A surface that mixes acidic, basic and nonpolar side chains poses a double problem: a partner must cover the greasy parts while compensating any charged group it strips of water. One such site spans several helices and loops of the target, a P-loop containing nucleoside triphosphate hydrolase from Sphingobacteriaceae. All structures and effects on binding described here come from computation, not experiment.

The target sequence: MKRTKENFIVITGGPGVGKTTLIEVLHQQGFQIVEEDARKIIRDQIATRKDGLPWKNKALYAALMLEASMKSYDDMMCSENTGFTFFDRGVLDSICYMGMENIPITEETKALMKQYAYNSKVFILPPWKEIYEIDSERKQIWSEAEATFNNMQETYLAFGYDIVEVPKITPEERMQYILQQVGNNGRSVRIG

The starting minibinder, of 64 residues: MTRDLTPAERRRLRRRIARLVAAQFPDRGEPAGNEATAAISRVASRLGLPVDEVEELYEESLAQ

Structure prediction before any mutation:
């Protein structure tokens, strides 16, 4: 059975895209935020001397990320919040990671992920080519950012979502853009 | 090998590694999980150190 929550909005993107600042602006406006779990997982694994780190055991790391994202989703489904909840990455970001790292994904897992549904519009922040200068190291970092961006889009599209690329504008303007796309309080300001 | 370093030299190298990794991700100051292995490898290549030794020092920096 597919669970759909129209007020659950995914915001995703790679490095250097302004996602952190956008999440902060949304939080300051009073929206519920669900933060990504990667940092906490990595710190917890190190503190407890476990190997679920991307550079040690990427399959275990991926499983931990998926489990944490599912728990965060379930917690929000149980909350009394009736406004928008913005997810700093969704469960499908973990699926994207598994695909990029050649970690097998079972059909059972794919079916389970369809039960963790968000608003059909997924917002992705594109990488900014201008911050990746031309030298061999920066060129490799850009290539990785571009690959992550493409794989995130492909993953969400494969699960039936619509990808909405967020313009390279100020964080406040990005927030207004997103709110217009999903409808704010039943009122939309027409532009034009 | 980094096991020949004094404690002070090891601390300086650890901080340098942490800064070099962070500099690759100006928006967040750290890699996401899918970015971490490549970021560590680039630092290891830049410093001419074995990847596993850079991984160890990076882990130590995160444990602080």
């Amino acid at each position: 059975m597919k669970r759909t929550k129209e007020n659950f909005i995914v915001i995703t993107g790679g490095p250097g895209v302004g996602k952190t600042t956008l999440i902060e602006v949304l939080h300051q406006q009073g929206f519920q935020i669900v933060e990504e779990d990667a940092r906490k997982i990595i710190r917890d694994q190190i503190a407890t001397r476990k190997d679920g780190l991307p550079w040690k055991n990427k399959a275990l790391y991926a499983a931990l990320m998926l489990e944490a994202s599912m728990k965060s989703y379930d917690d929000m489904m149980c909350s009394e919040n009736t406004g928008f909840t913005f997810f700093d990455r969704g469960v499908l970001d973990s699926i994207c990671y598994m695909g990029m790292e050649n970690i097998p994904i079972t059909e059972e897992t794919k079916a389970l992920m369809k039960q963790y549904a968000y608003n059909s519009k997924v917002f992705i922040l594109p990488p900014w080519k201008e911050i990746y200068e031309i030298d061999s190291e920066r060129k490799q970092i850009w290539s990785e950012a571009e690959a992550t961006f493409n794989n995130m889009q492909e993953t969400y599209l494969a699960f039936g979502y619509d990808i909405v690329e967020v313009p390279k504008i100020t964080p406040e303007e990005r927030m207004q853009y997103i709110l217009q796309q999903v409808g704010n309080n039943g009122r939309s300001v027409r532009i034009g | 090998m980094t096991r020949d370093l004094t404690p002070a030299e090891r601390r300086r190298l650890r901080r340098r590694i942490a800064r070099l990794v962070a500099a690759q991700f100006p928006d967040r100051g750290e890699p996401a999980g899918n970015e971490a292995t490549a970021a560590i490898s680039r630092v290891a290549s830049r410093l001419g150190l074995p990847v596993d030794e850079v991984e160890e020092l990076y882990e130590e920096s995160l444990a602080q």

The binder meets the target mainly through its second and third helices and the loop after its first. Each variant is made from, and compared with, the best design so far, called the incumbent.

Relative to the incumbent, Glu59→Gln is predicted to give a far poorer binder. The glutamate, in the third helix, lies against target Ile46, Leu53 and Trp55, hydrogen-bonds to that tryptophan and forms a salt bridge with target Lys56. The variant has no reliable bound structure, but since glutamine keeps the shape and drops the charge, the charge probably matters.

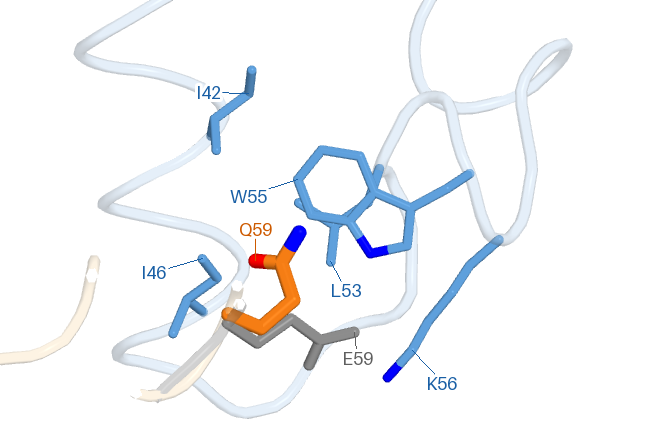
Glu59→Gln overlaid on the earlier pose, with the old side chain gray, the new one orange, and target Ile42, Ile46, Leu53, Trp55 and Lys56 blue. Throughout, dashed lines are the polar contacts of just the one model drawn; the description keeps to bonds found in a majority of the models.

With Arg46→Lys, binding is expected to be on par with the incumbent's. Either side chain reaches from the second helix to form a salt bridge with target Glu137, suggesting that an ammonium group can stand in for guanidinium.

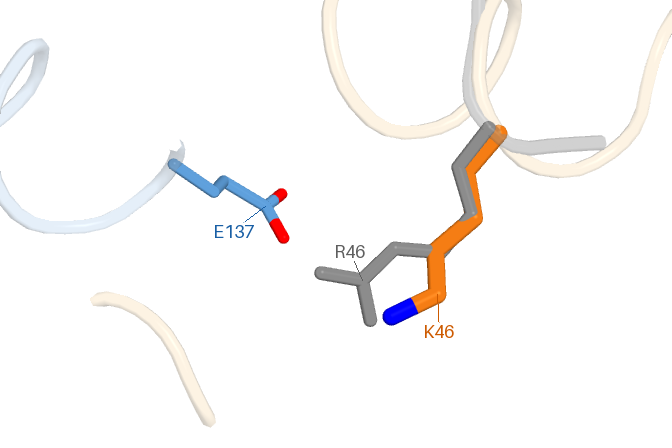
Arg46→Lys beside target Glu137.

In terms of predicted binding, Arg46→His is inferior to the incumbent. The variant cannot be placed on the target with confidence. Histidine is shorter than arginine or lysine and mostly neutral, so it presumably cannot sustain the pairing with target Glu137.

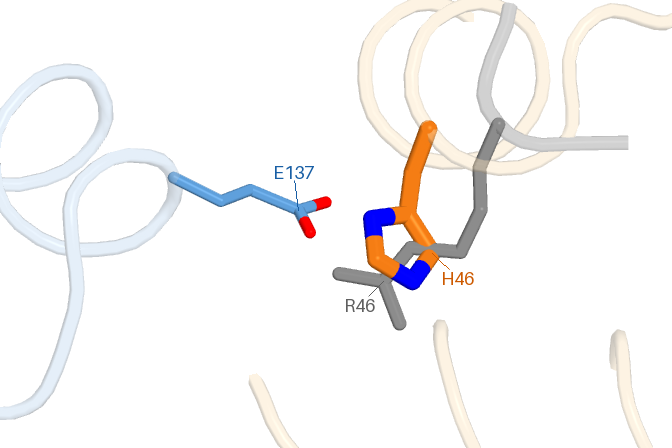
Arg46→His beside target Glu137.

The Glu59→Val variant is computed to associate far less readily than the incumbent. No dependable pose emerges, but a short, nonpolar side chain can neither hydrogen-bond to target Trp55 nor pair with target Lys56. Hydrophobicity alone seems no substitute for the carboxylate.

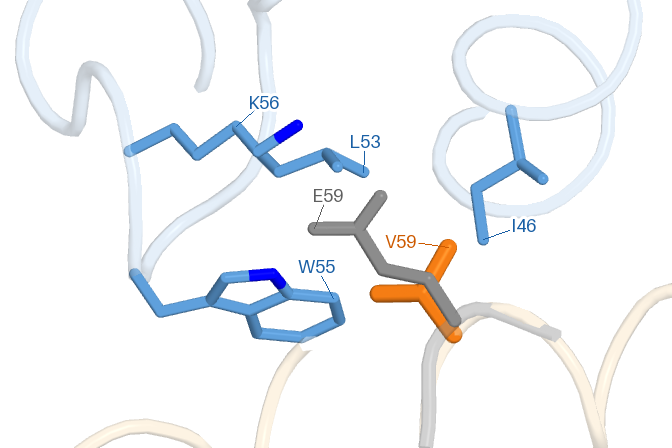
Glu59→Val overlaid on the earlier pose, with target Ile46, Leu53, Trp55 and Lys56.

Compared with the incumbent, Arg42→Val gives a roughly equivalent binder in the model. In the second helix, arginine touches target Glu137 and Ile141 and pairs with target Glu144; valine rests against target Glu137 and Gln140. A new salt bridge from binder Glu30 to target Arg43 may offset the lost one.

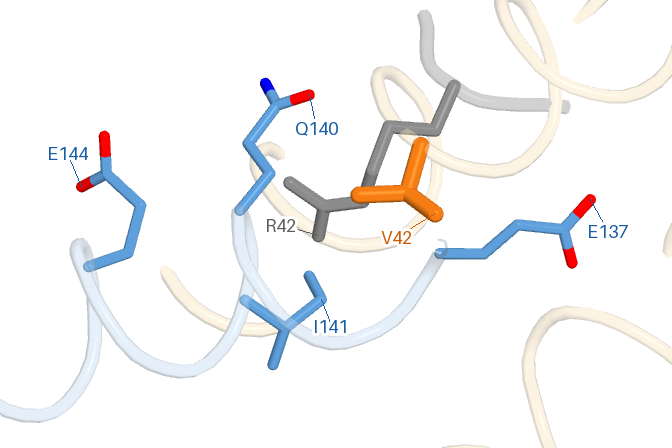
Arg42→Val among target Glu137, Gln140, Ile141 and Glu144.

Ala38→Gln is predicted to bind more tightly than the incumbent, and is carried forward. The second-helix alanine only grazes target Glu144, whereas the longer glutamine lies against it. Elsewhere, binder Arg28 leaves target Pro15 and pairs with target Glu36, though near the like charges of target Lys19 and Arg39. Binder Glu30 loses its salt bridge to target Arg39, and binder Asn34 its hydrogen bond to target Thr148. These mixed changes leave the source of the gain unclear.

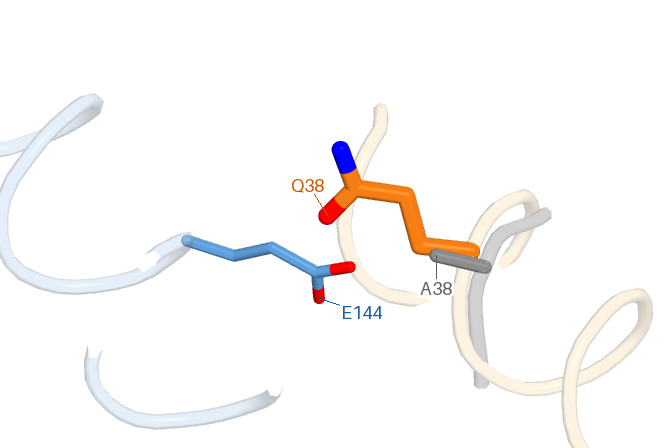
Ala38→Gln beside target Glu144.

In modelled affinity, Leu62→Phe is on par with the incumbent. Near the end of the third helix, leucine touches target Ile46 and makes a backbone hydrogen bond to target Arg43. The ring spreads over target Ile42, Arg43 and Ile46 without that bond, apparently an even exchange.

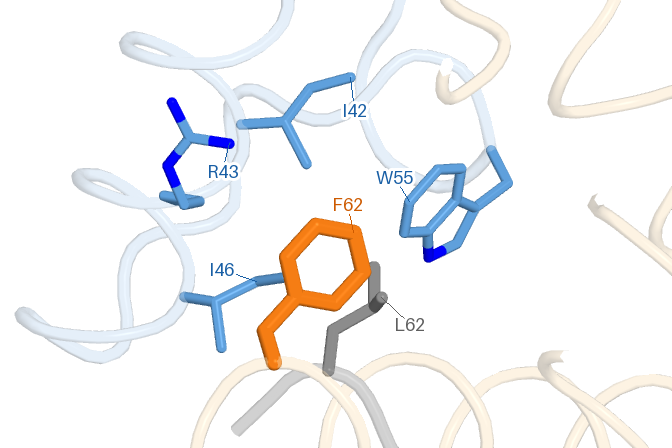
Leu62→Phe with target Ile42, Arg43, Ile46 and Trp55.

The Ala36→Lys + Glu59→Trp variant is expected to associate far less readily than the incumbent. Both original residues contact target Trp55, the alanine from the second helix, and the variant has no trustworthy pose. Crowding of that ring and loss of the salt bridge to target Lys56 are both plausible, but the mutations cannot be judged separately.

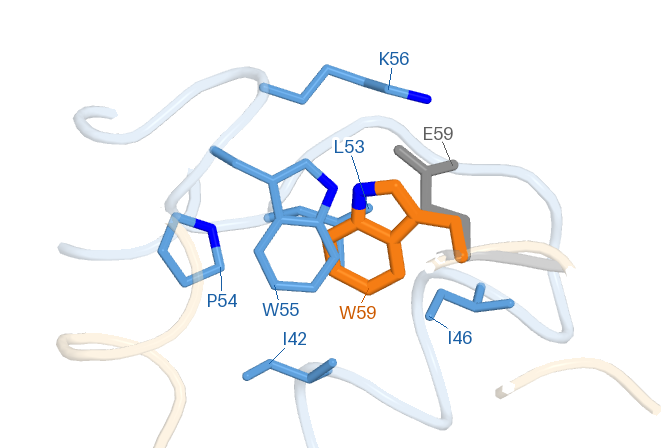
Glu59→Trp overlaid on the earlier pose, with target Leu53, Pro54, Trp55 and Lys56.

Relative to the incumbent, Glu35→Val + Glu59→Trp makes a far poorer predicted binder. Binder Glu35, in the second helix, ordinarily rests on target Pro15; where either new side chain settles is uncertain. Neither mutation is isolated, although the result fits the other losses of the binder's Glu59 carboxylate.

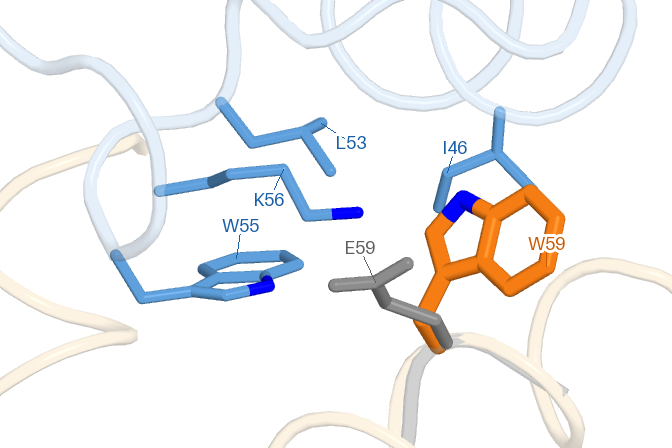
Glu59→Trp overlaid on the earlier pose, with target Ile46, Leu53, Trp55 and Lys56.

Arg46→Lys, now in the binder carrying Gln38, is computed to bind about as tightly as the incumbent. The salt bridge to target Glu137 again survives, supporting the idea that either long, positive side chain serves.

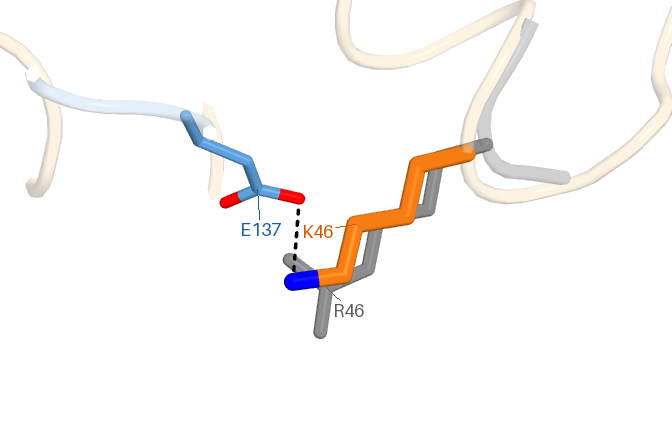
Arg46→Lys with target Glu137.

In terms of predicted binding, Asn34→Ile is far superior to the incumbent, and takes its place. At the start of the second helix, asparagine contacts target Tyr97, while isoleucine also reaches target Met100 and Glu101. An aromatic ring, a thioether and the methylenes of a glutamate plausibly suit a hydrocarbon better than an amide, which is costly to dehydrate.

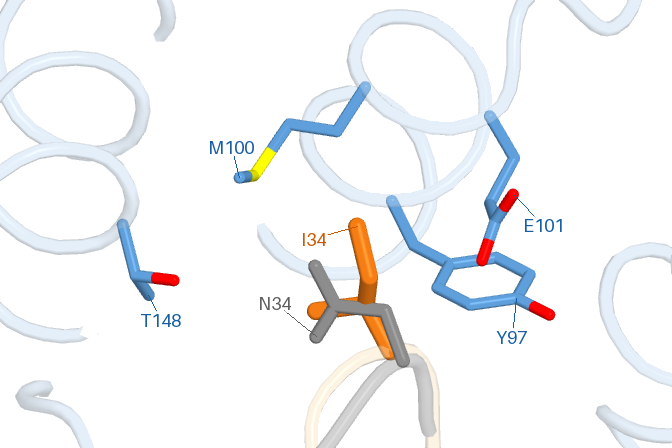
Asn34→Ile among target Tyr97, Met100, Glu101 and Thr148.

The Ala32→Val variant is modelled as associating about as readily as the incumbent. This loop alanine touches target Ala38, and valine extends the contact to target Arg39 and Ile42. There seems to be room here, but little reward for filling it.

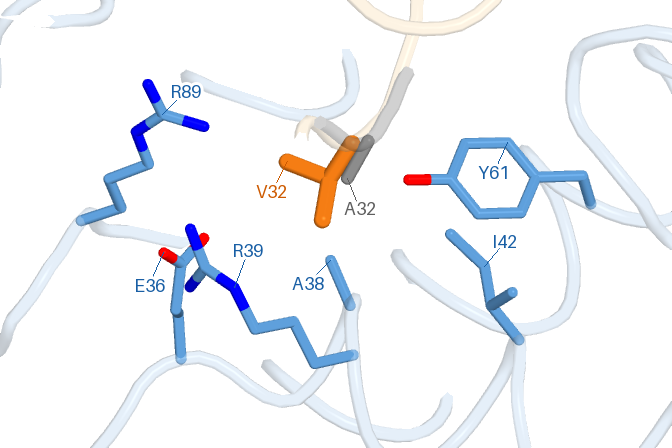
Ala32→Val near target Ala38, Arg39 and Ile42.

Against the incumbent, Arg14→Tyr + Arg28→Glu is predicted to make a better binder, and both mutations are kept. Binder position 14, in the first helix, has no persistent target contact before or after. In the loop, binder Arg28 hydrogen-bonds to target Thr20 but lies against the like-charged target Arg39; glutamate instead rests on target Pro15 and hydrogen-bonds to the backbone of target Gly16. Relief of repulsion is a reasonable explanation, though a contribution from the tyrosine cannot be excluded.

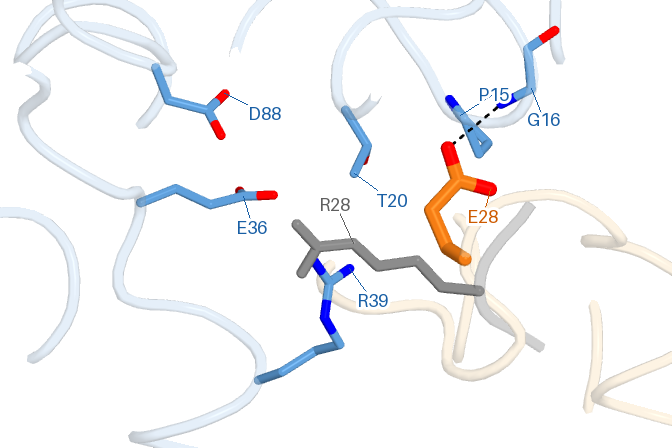
Arg28→Glu near target Pro15, Gly16, Thr20 and Arg39.

With Gln24→Tyr, expected binding stays level with the incumbent's. Both side chains reach from the first helix to target Ile141, and tyrosine adds packing and a hydrogen bond with target Glu137. Binder Arg42 meanwhile loses contact with target Gln140, perhaps cancelling any benefit.

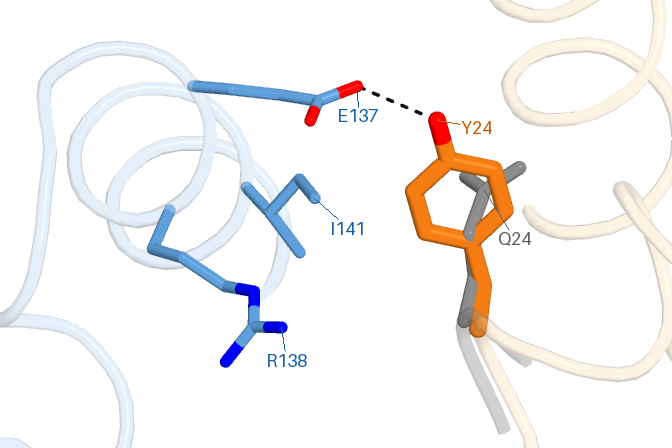
Gln24→Tyr with target Glu137, Arg138 and Ile141.

In computed affinity, Gly33→Ile is far inferior to the incumbent. The loop glycine makes a backbone hydrogen bond to target Tyr61, which isoleucine exchanges for packing against target Tyr61, Met65 and Tyr97. Binder Glu28, Ala32 and Ile34 lose their respective contacts with target Pro15, Ala38 and Glu101, suggesting that the added bulk displaces a closely fitted loop.

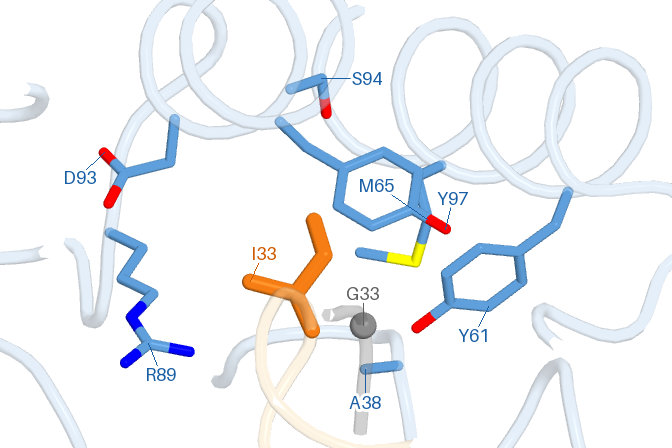
Gly33→Ile among target Ala38, Tyr61, Met65 and Tyr97.

The reversion Gln38→Ala is predicted to associate about as readily as the incumbent, which keeps its glutamine. Contact with target Glu144 dwindles, while binder Glu28 gains contact with target Arg39 and binder Thr37 with target Trp55. The glutamine's earlier advantage may depend on the surrounding sequence.

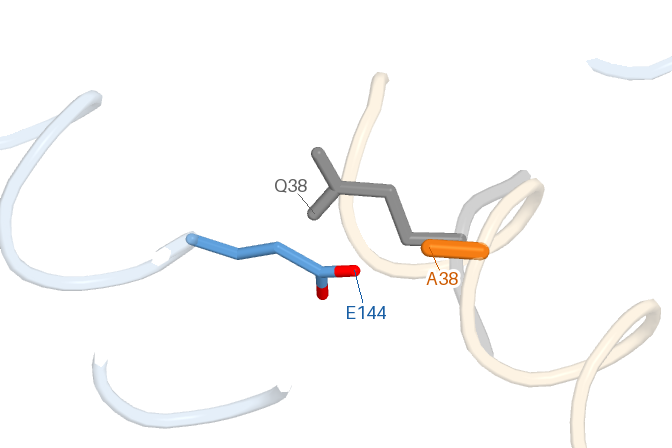
Gln38→Ala beside target Glu144.

Relative to the incumbent, Gln24→Ile + Gly33→Phe gives a poorer binder in the model. The isoleucine gives up target Ile141 and only brushes target Arg138. The phenylalanine keeps the backbone bond to target Tyr61 and contacts target Met65, Arg89, Asp93, Tyr97 and Met152. However, binder Thr37 loses its hydrogen bond to the backbone of target Pro54, and binder Glu59 its packing against target Trp55. Bulk in the loop may again disturb the fit, but either mutation could contribute.

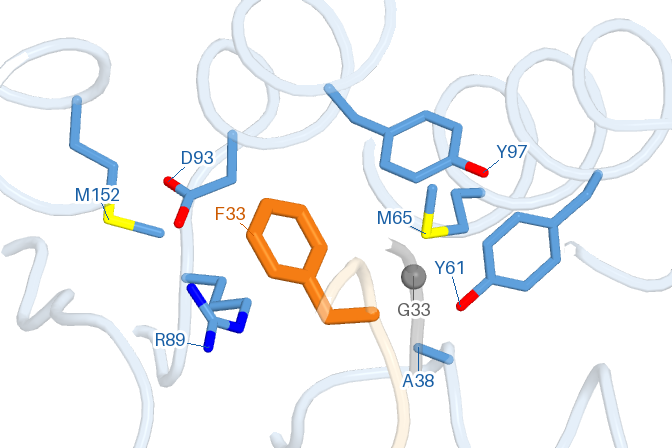
Gly33→Phe among target Tyr61, Met65, Arg89, Asp93, Tyr97 and Met152.

Glu30→Gly + Glu35→Gly is expected to bind more loosely than the incumbent. Binder loop position 30 retains its backbone hydrogen bond to target Arg39, but loses its packing there and its salt bridge to target Arg43. Binder position 35 gives up target Pro15 and a hydrogen bond to target Thr148, and scarcely reaches target Glu101. Binder Glu28 and Gly33 also lose their hydrogen bonds, although the loop gains other contacts. Missing side chains and added flexibility may both count, and the share of each mutation is unknown.

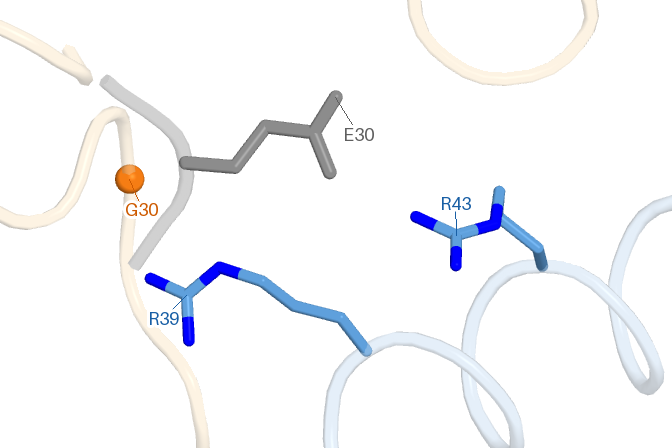
Glu30→Gly with target Arg39 and Arg43.

The best design overall carries Arg14→Tyr + Arg28→Glu + Asn34→Ile + Ala38→Gln. Its interface is modelled with confidence, and it is predicted to bind far better than the starting design.

Its sequence: MTRDLTPAERRRLYRRIARLVAAQFPDEGEPAGIEATQAISRVASRLGLPVDEVEELYEESLAQ

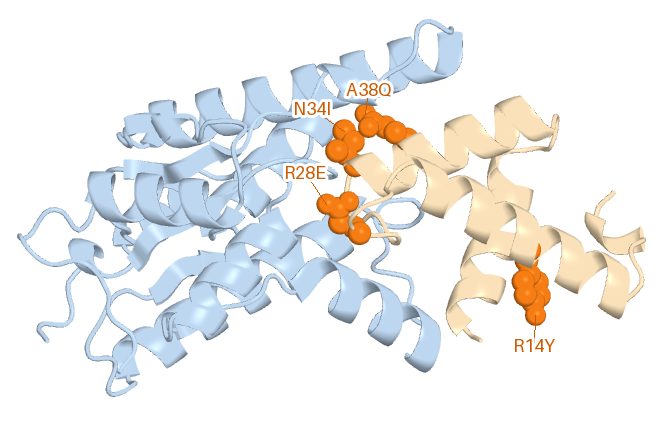
The whole final complex, with the target pale blue, the binder pale orange and the side chains that differ from the start as orange spheres.

The predictions favor a binder with glutamate at position 59, hydrogen-bonded to target Trp55 and paired with target Lys56, while binder Ala36, Ile40, Glu55 and Tyr58 gather around the same tryptophan. They also favor a nonpolar side chain such as isoleucine at binder position 34, against target Tyr97 and Met100, and arginine or lysine at binder position 46, facing target Glu137. Glycine is preferred at binder position 33. Glutamates at binder positions 28, 30 and 35, meeting target Gly16, Arg43 and Thr148 respectively, have support only from paired mutations. Binder positions 24, 32, 42 and 62 each tolerate a substitution without gain, and glutamine at 38 helps in one setting but is dispensable in another.

The changes to avoid, by these predictions, are removing the charge at binder position 59 or 46, putting bulk at 33, and reducing both 30 and 35 to glycine. Added contact is no guarantee of better predicted binding, especially when it disturbs contacts already in place.